Student: NapD, the chaperone of the periplasmic nitrate reductase, poses a mixed problem. The site an antibody Fv must cover has greasy valines and isoleucines on exposed strands, beside histidines, an arginine, a lysine and acidic side chains. One patch wants oil, the next wants charge or hydrogen bonds. Here are the sequences we start from.
Target, NapD from Stappiaceae: MSETAHEHHISSAVVSVVPEHAEGVIRSLEAMADTEVHHRTDSKIVIVLEGPSEKAIGGRLAQIALLDHVLSANLVYEIIDTGTADTAATVEGGQP
Starting design, VH and VL: VH: EVQLQESGPGLVKPSQSLSLTCTVTGYSNIGVDFWNWLRQLPGNKLEWMGYIWADVLIEYNPSLKRRISITRDTSKNQFFLQLNSVTTEDTATYYCARISIRIILGMDYWGQGTSVTVSS VL: DIQMTQTTSSLSASLGDRVTISCRASQDISKYLNWYQQKPDGTVKLLIYYASRLHSGVPSRFSGSGSGTDYSLTISNLDQDDIATYFCQQSYTASSTFGGGTKLEIK

Folding the sequences together gives this model.
């Protein structure tokens, strides 16, 4: 019965890439767990990352920044959502 | 609940500019999500026109890129469409819509649409 | 440009029926496919995103499926409220595109 409140971090980021290599970077990003490519342009790829903590998201961004042809990977927004308490977490869901 | 509403003139003369406003209510910070303009041309043809996301990204449909501008005013929770040098082919119903960062791939709230006619 | 084709422009069915609306992309779009319902008054609602994920508040009688280039929306137990035009949209690229729509009528 114990409801475990856990944080579910949903973050958006911009991955800046060498334009002629964008498709290769997109394939690498799409192969990563809990990483979704949302939009793609000539030189910027908008991704959404999911993870259990800020540390997990930061580690994923650091990993992405090290991919070949990636110039930078910058967090834009972070939203914390409590998935198991969906209705109770409508606004206050990030609470420990 | 988030609500979007388009406003602006319903009639615009050819060669002039079309300017529309999308007003967002029930939402505290327009700078977080993706804010889109779309239009529905005759024959049910839905066309994505462009979006603005925070201070980070503005993207336009390549077919409109030389004529379109999307801007925002976060203090009023509004964002704007300007389409320059219109012709009768720009006659359409115009919609604004949100892509939520939480619902990462779809436009989850749409305005009611506003009809714009380009005619002499 | 990725072309989205809904070959059936109009579909007529009876209350309680199950219907399937098809959508085909001109290239693999990796399930970046959304479905929208446009009511006769022009209002638009998101039904399905990422090919098969049901948007919050949408009745479970709506479902989506498909991969690659071929996708479909299924509506079970048709209700009077389902009279609408249904559009698919690819979101694989920033310059997203829509299918031509399928108008559903109840006879």
């Amino acid at each position: 019965m114990s409801e475990t409140a856990h944080e579910h971090h949903i973050s958006s980021a911009v991955v800046s890439v060498v334009p002629e290599h964008a498709e290769g970077v997109i394939r690498s990003l799409e192969a990563m767990a809990d990483t979704e490519v949302h939009h793609r342009t000539d030189s910027k790829i908008v991704i959404v990352l999911e993870g259990p903590s800020e540390k997990a998201i930061g580690g994923r961004l650091a990993q992405i920044a090290l991919l070949d042809h990636v110039l930078s990977a910058n967090l834009v927004y972070e939203i914390i959502d409590t998935g198991t308490a969906d209705t109770a977490a409508t606004v206050e869901g990030g609470q420990p | 609940e988030v609500q979007l509403q388009e406003s602006g003139p319903g009639l615009v003369k050819p060669s002039q500019s079309l300017s529309l406003t999308c007003t967002v209510t029930g939402y505290s910070n327009i700078g977080v999500d993706f804010w889109n303009w779309l239009r529905q041309l005759p024959g049910n043809k839905l066309e994505w026109m462009g979006y603005i996301w925070a201070d980070v990204l503005i993207e336009y449909n390549p077919s409109l890129k030389r004529r379109i501008s999307i801007t925002r005013d976060t203090s009023k929770n509004q964002f704007f469409l300007q389409l320059n040098s219109v012709t009768t082919e720009d006659t359409a119903t115009y919609y604004c819509a949100r892509i939520s960062i939480r619902i990462i791939l779809g436009m989850d709230y749409w305005g009611q649409g506003t009809s714009v006619t380009v005619s002499s | 440009d990725i072309q989205m084709t809904q070959t059936t422009s109009s579909l007529s069915a009876s209350l309680g029926d199950r219907v399937t609306i098809s959508c085909r992309a001109s290239q693999d779009i990796s399930k970046y496919l959304n479905w929208y319902q446009q009511k006769p008054d022009g209002t638009v609602k998101l039904l399905i995103y990422y090919a098969s994920r049901l948007h919050s508040g949408v009745p479970s009688r709506f479902s989506g499926s498909g991969s690659g280039t071929d996708y479909s929306l299924t509506i079970s137990n048709l209700d009077q409220d389902d009279i609408a035009t249904y559009f698919c949209q690819q979101s694989y690229t920033a310059s997203s595109t829509f299918g031509g729509g399928t108008k559903l009528e109840i006879k």

Tutor: Number each chain sequentially, exactly as shown. And keep one caution in mind: nobody has measured binding here, so every structure and every effect we discuss is computed by a structure prediction model.

Student: The first step is one swap in CDR-L3, VL Ala94Ser. What does the alanine do?

Tutor: It rests against the target's His39. The swap is predicted to be harmless, with no real change in rank, so the starting design stays the working design. Ser94 keeps the His39 contact, and its side chain adds a hydrogen bond to the backbone of the target's Arg40. That extra bond doesn't show up in the ranking.

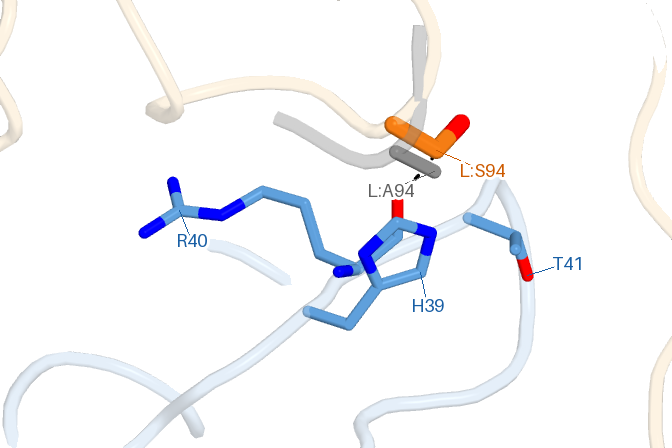
VL Ala94Ser near NapD's His39, Arg40 and Thr41, with the old side chain in gray, the new one in orange and the target's residues in blue. Each close-up shows one of several predicted models, with close polar atoms joined by dashes; the discussion ignores those that don't recur across predictions.

Student: Next, CDR-H3: VH Arg102Tyr.

Tutor: Arg102 lies against the target's Ile79. By the score, the tyrosine version is superior, and it becomes the working design. Tyr102 covers both Ile10 and Ile79, even though VL Arg53 loses its salt bridge with the target's Glu36. A likely reason is that an uncharged aromatic ring suits two isoleucines better than a charged side chain does.

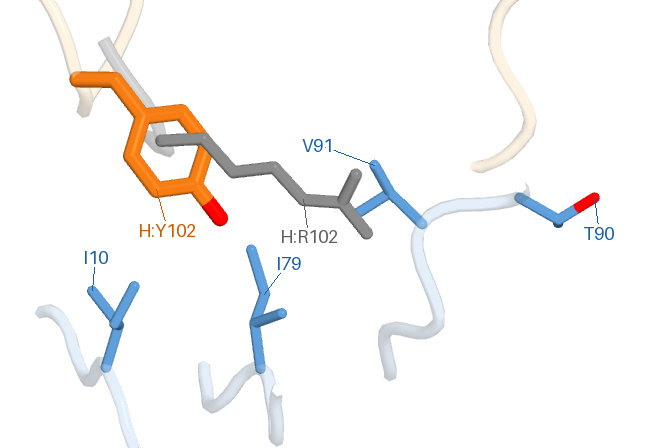
VH Arg102Tyr beside NapD's Ile10, Ile79, Thr90 and Val91.

Student: With Tyr102 in place, a triple: VH Leu57Tyr + VH Leu105Ile + VL Tyr32Leu.

Tutor: Leu57, in CDR-H2, only grazes the target's His39, Lys44 and Val46. Leu105, in CDR-H3, lies against His38 and His39, and VL Tyr32, in CDR-L1, hydrogen-bonds to Arg40. Together the swaps are predicted to be very harmful, so the working design is unchanged. The model can't place the new side chains reliably, and with three changed at once, none can be singled out.

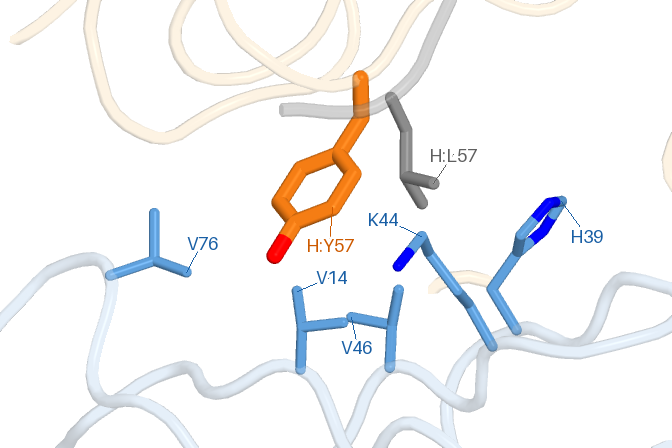
VH Leu57Tyr, laid onto the earlier design's pose, near NapD's Val14, His39, Lys44, Val46 and Val76.

Student: Then VH Asn29Gly + VH Val32Gly + VH Leu57Glu?

Tutor: Asn29 and Val32 are both in CDR-H1. Asn29 has light contact with the target's Tyr77, Gly93 and Gly94, Val32 sits on Tyr77, and Leu57 is still at the edge of His39, Lys44 and Val46. The triple is predicted to bind far worse and is dropped. Its new contacts can't be read with confidence. Glycine has no side chain to cover Tyr77, which may be part of the loss.

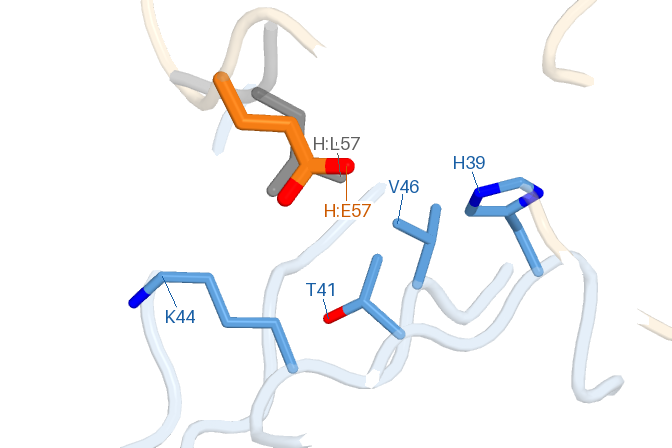
VH Leu57Glu, laid onto the earlier design's pose, near NapD's His39, Thr41, Lys44 and Val46.

Student: What about VH Tyr51Ala + VH Ile101Val + VH Ile104Pro?

Tutor: Tyr51, in CDR-H2, both hydrogen-bonds to and stacks against the target's His39. In CDR-H3, Ile101 touches Ser12 and Val48, while Ile104 touches Glu36. This version is inferior by a wide margin, so we keep what we had. The predicted pose is too uncertain to say which swap matters.

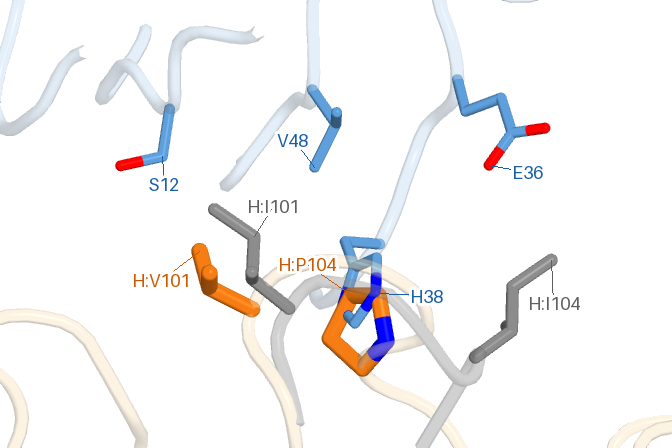
VH Ile101Val and Ile104Pro, laid onto the earlier design's pose, near NapD's Ser12, Glu36, His38 and Val48.

Student: Now a single swap, VH Leu57Phe.

Tutor: That tests Leu57 alone, with its slight contacts to the target's His39, Lys44 and Val46. Phenylalanine is predicted to be very harmful, and leucine stays. No dependable contacts are modelled for Phe57. Perhaps the larger ring simply doesn't fit where leucine does.

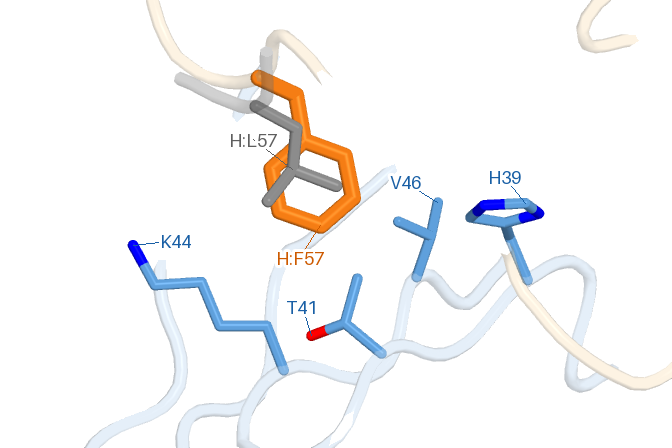
VH Leu57Phe near NapD's His39, Thr41, Lys44 and Val46.

Student: And VH Leu57Phe + VH Glu59Thr + VH Tyr102Asp?

Tutor: Besides Leu57, this alters Glu59 of CDR-H2, which lies on the target's Thr41, and Tyr102, which covers Ile10 and Ile79. The model expects much worse binding, and the working design stands. Leu57Phe is already that costly alone, so the other two can't be judged, though a negative charge facing two isoleucines is an unpromising match.

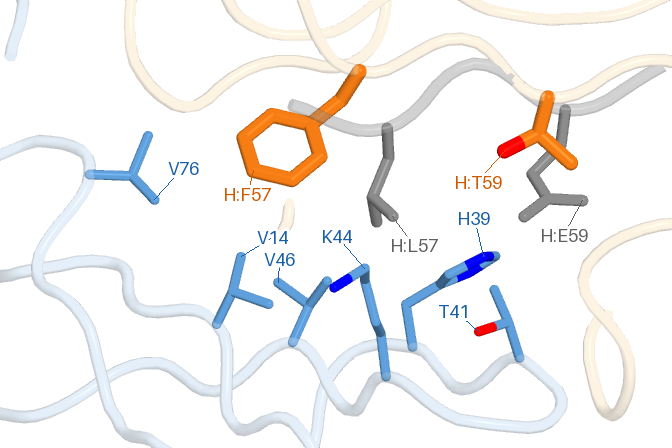
VH Leu57Phe and Glu59Thr, laid onto the earlier design's pose, near NapD's Val14, His39, Thr41, Lys44, Val46 and Val76.

Student: VL Ala94Ser comes up again, this time with Tyr102 present. Does the background matter?

Tutor: Here Ala94 makes only faint contact with the target's His39, Arg40 and Thr41. This time the swap is predicted to be harmful, so alanine stays. The serine's contacts are not resolved, and nothing in them explains why the same swap made no difference before. The lesson is that a swap's effect can depend on its background.

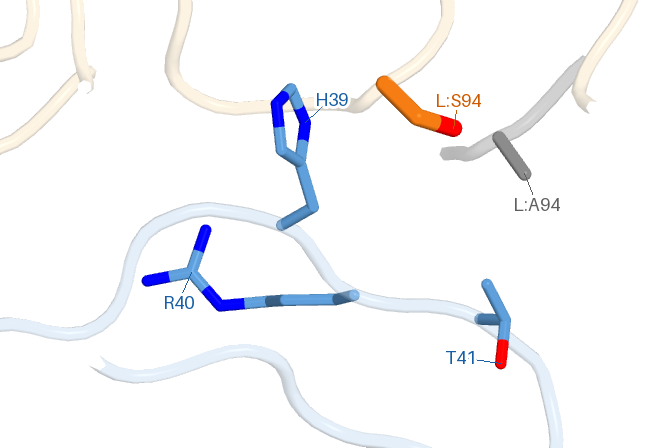
VL Ala94Ser, in the design carrying VH Tyr102, near NapD's His39, Arg40 and Thr41.

Student: Next, VH Tyr51His + VH Ser100Lys + VH Ile101Leu.

Tutor: Tyr51 holds the target's His39 by hydrogen bond and contact, Ser100 of CDR-H3 sits loosely by His38, and Ile101 touches Ser12 and Val48. The combination is inferior by the score and isn't kept. Its interface is modelled too vaguely to assign blame.

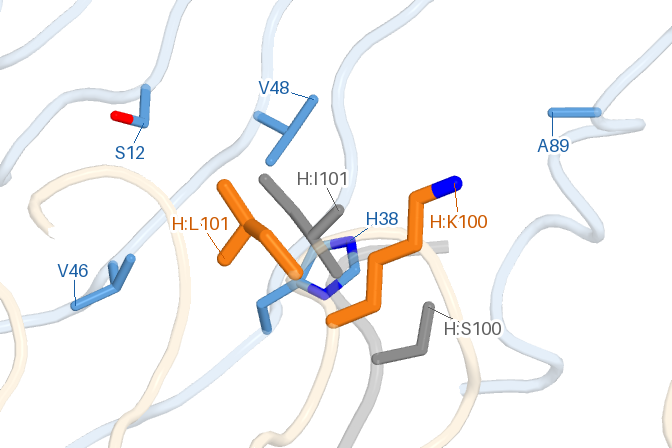
VH Ile101Leu and Ser100Lys near NapD's Ser12, His38, Val46, Val48 and Ala89.

Student: A single swap in CDR-H1: VH Phe34Leu.

Tutor: Phe34 presses against the target's His39 and Val46. Leucine is predicted to bind worse, so phenylalanine remains. The new contacts are unclear, but leucine is greasy too, so what it lacks is the aromatic ring, and that flat surface may be what counts here.

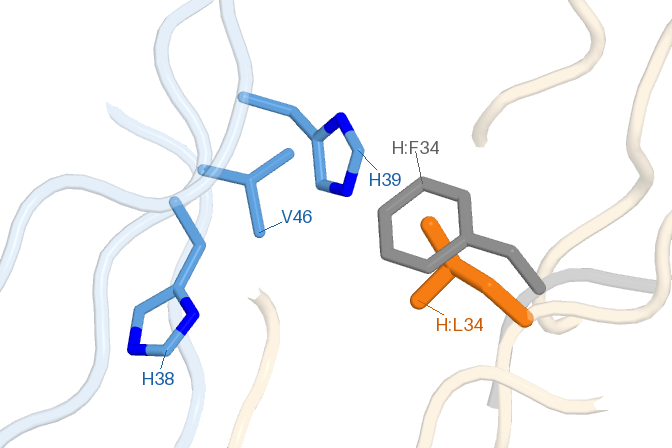
VH Phe34Leu near NapD's His38, His39 and Val46.

Student: VH Tyr51Leu + VH Ser100Gly + VL Tyr92Ile?

Tutor: Tyr51 again engages the target's His39, Ser100 is loosely near His38, and VL Tyr92, in CDR-L3, lies on Arg40. The trio is predicted to be very harmful and is set aside. No clear pose emerges, and the three effects can't be separated.

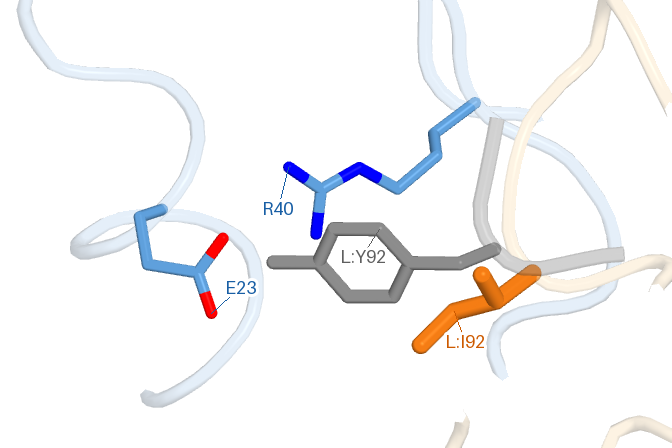
VL Tyr92Ile near NapD's Glu23 and Arg40.

Student: Then VH Asn29Tyr + VH Val32Phe + VH Glu59Asp.

Tutor: Asn29 brushes the target's Tyr77, Gly93 and Gly94, Val32 rests on Tyr77, and Glu59 lies on Thr41. By the score this design is inferior, and the working design holds. Its contacts aren't predicted firmly enough to read, so Phe32 itself is neither condemned nor cleared.

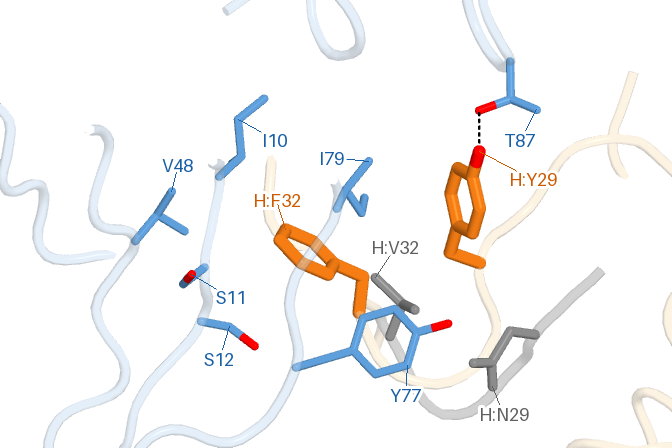
VH Val32Phe and Asn29Tyr near NapD's Ile10, Ser11, Ser12, Val48, Tyr77, Ile79 and Thr87.

Student: Next is VH Val32Met + VH Leu57Ile + VH Leu105His.

Tutor: Val32 is on the target's Tyr77, Leu57 skims His39, Lys44 and Val46, and Leu105 covers His38 and His39. The swaps are predicted to be harmful together, and none is carried forward. The model does show contacts this time: Met32 reaches Tyr77 and Ile79, Ile57 meets Lys44, and Asn29 gains a hydrogen bond to Tyr77. His105, however, finds no lasting partner, and the whole binding pose moves. The contacts alone don't account for the loss.

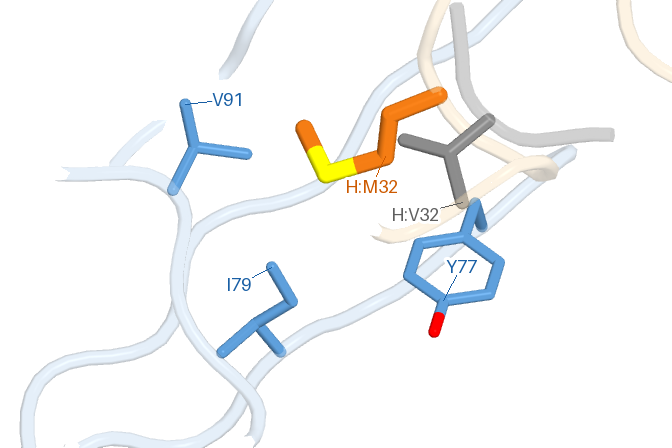
VH Val32Met near NapD's Tyr77, Ile79 and Val91.

Student: VH Leu57Gln + VH Tyr102Phe + VL Tyr32Asp?

Tutor: Leu57 has its marginal contacts, Tyr102 covers the target's Ile10 and Ile79, and VL Tyr32 hydrogen-bonds to Arg40. This one is far inferior by the score, so all three original residues stay. The pose is unreliable, and the result can't be pinned on the hydroxyl that Phe102 lacks.

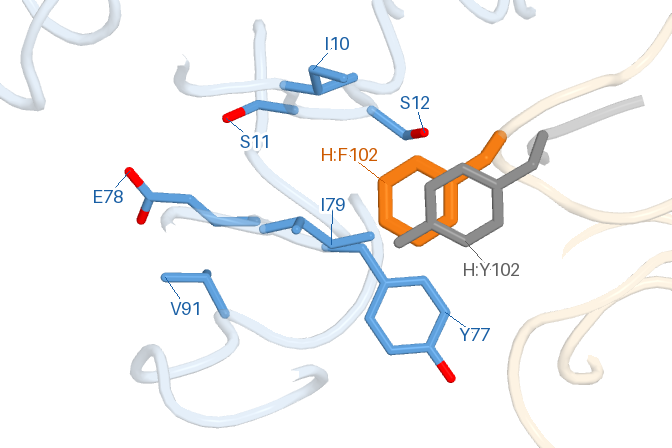
VH Tyr102Phe near NapD's Ile10, Ser11, Ser12, Tyr77, Glu78, Ile79 and Val91.

Student: And VH Val32Ile + VH Glu59Gln + VH Ile103Asn?

Tutor: Val32 touches the target's Tyr77, Glu59 touches Thr41, and Ile103 of CDR-H3 is only just within reach of His38. The model expects weaker binding, and we keep the working design. The new side chains have no settled positions, so the cause stays open.

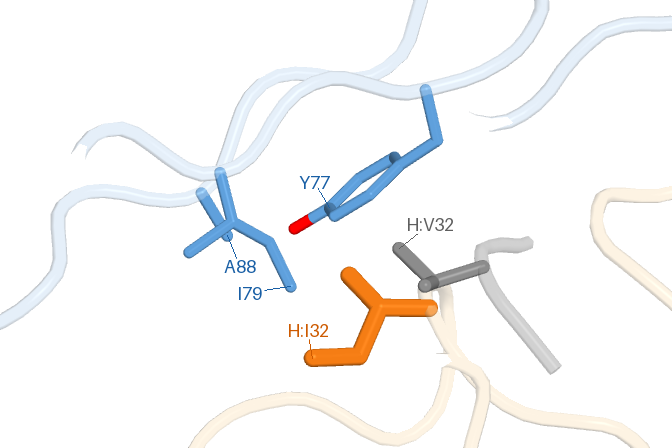
VH Val32Ile near NapD's Tyr77, Ile79 and Ala88.

Student: Now one that spans both chains: VH Leu105Gly + VL Ser91His + VL Tyr92Gly.

Tutor: Leu105 covers the target's His38 and His39, VL Ser91 of CDR-L3 has no stable contact, and VL Tyr92 lies on Arg40. The trio is predicted to be very helpful and becomes the working design. The His91 side chain hydrogen-bonds to the backbone of His38, while the two glycines keep only slight contacts. Elsewhere, VH Ile99 meets His39, VL Tyr32 meets Val37, and VL Arg53 regains its salt bridge with Glu36, although Tyr51 lets go of His39. Removing two bulky side chains may let the chains settle closer, but the three swaps aren't separated.

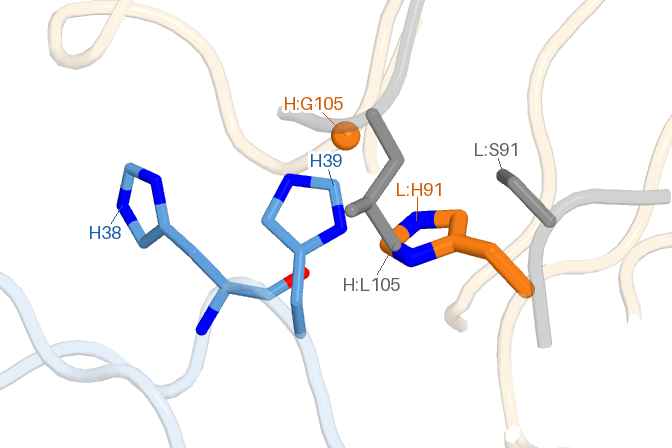
VH Leu105Gly and VL Ser91His near NapD's His38 and His39.

Student: On top of those, VH Val32Phe + VL Ser30Trp + VL Thr93Gly.

Tutor: Val32 sits on the target's Tyr77, VL Ser30 of CDR-L1 touches nothing steadily, and VL Thr93 just meets Arg40. This set is predicted to bind better, and all three swaps are carried forward. Phe32 now covers Tyr77 and Ile79, Trp30 lies over Arg27, and the backbone of VL Gly92 gains a hydrogen bond to Arg40. Larger aromatic surfaces probably help, though the credit is shared.

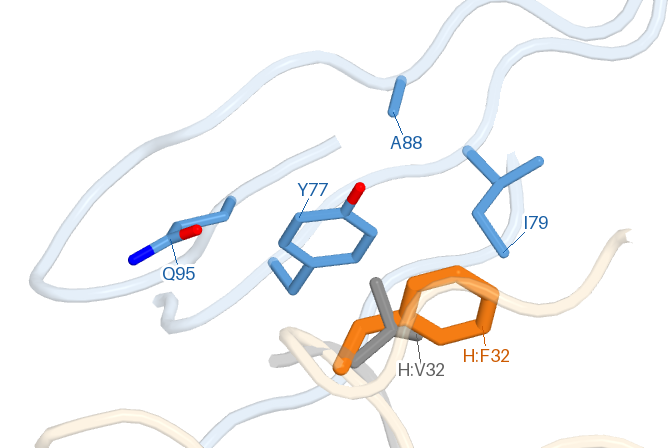
VH Val32Phe near NapD's Tyr77, Ile79, Ala88 and Gln95.

Student: Then VL Trp30Tyr on its own?

Tutor: Trp30 lies over the target's Arg27. Tyrosine is predicted to be harmless, ranking about level, so tryptophan stays. Tyr30 keeps the Arg27 contact, which suggests that either aromatic ring can serve.

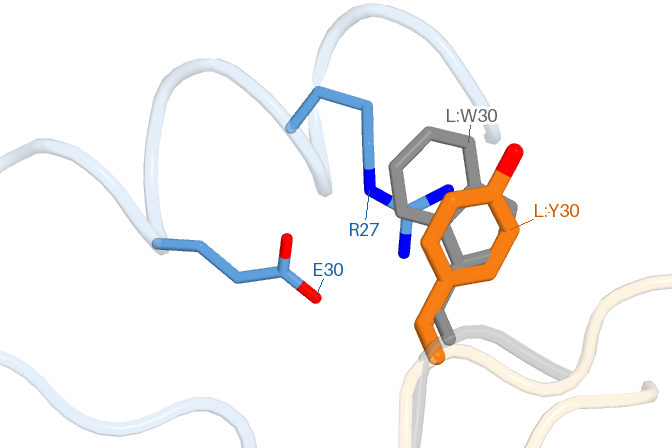
VL Trp30Tyr near NapD's Arg27 and Glu30.

Student: So where does the working design end up?

Tutor: That was the last step. The best design carries VH Val32Phe, Arg102Tyr and Leu105Gly, with VL Ser30Trp, Ser91His, Tyr92Gly and Thr93Gly. It is far superior to the start by the score, and its interface is predicted with confidence.
Final design, VH and VL: VH: EVQLQESGPGLVKPSQSLSLTCTVTGYSNIGFDFWNWLRQLPGNKLEWMGYIWADVLIEYNPSLKRRISITRDTSKNQFFLQLNSVTTEDTATYYCARISIYIIGGMDYWGQGTSVTVSS VL: DIQMTQTTSSLSASLGDRVTISCRASQDIWKYLNWYQQKPDGTVKLLIYYASRLHSGVPSRFSGSGSGTDYSLTISNLDQDDIATYFCQQHGGASSTFGGGTKLEIK

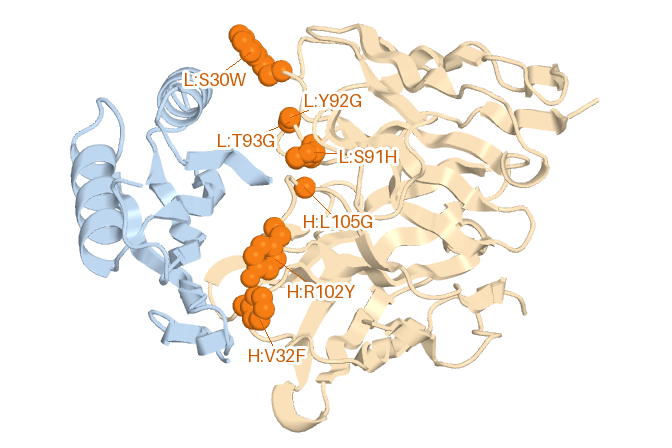
The whole final complex, with NapD in pale blue, the binder in pale orange and the side chains that differ from the start as orange spheres.

Student: What does this target want from a binder, then?

Tutor: On the greasy strands, the predictions favor uncharged, mostly aromatic VH side chains. Tyr102 on Ile10 and Ile79 is the clearest case, since it helped alone. Phe34 on His39 and Val46 is also supported by a single swap. Phe32 on Tyr77 and Ile79 belongs to the best design, but it was never tested alone and sat in an inferior trio earlier. Trp53 was never varied; it covers Ser12, Val14, Val46 and Val76.

Student: And the polar edge?

Tutor: There the predictions favor specific polar partners from VL: Arg53 for Glu36, Tyr32 for Glu30 and Val37, His91 for the backbone of His38, and an aromatic ring at position 30 over Arg27. Glycines at VH 105 and VL 92 are favored only as part of a trio.

Student: What should I avoid?

Tutor: Phenylalanine at VH 57, above all; every other replacement there also came in a losing set, so leucine is the safer choice. Leave VL Ala94 alone, because serine brought no gain and then a loss. Be wary of altering Glu59, Ile101 or Ile104 in VH, though their swaps were only tried in groups. And retest a swap when its surroundings change.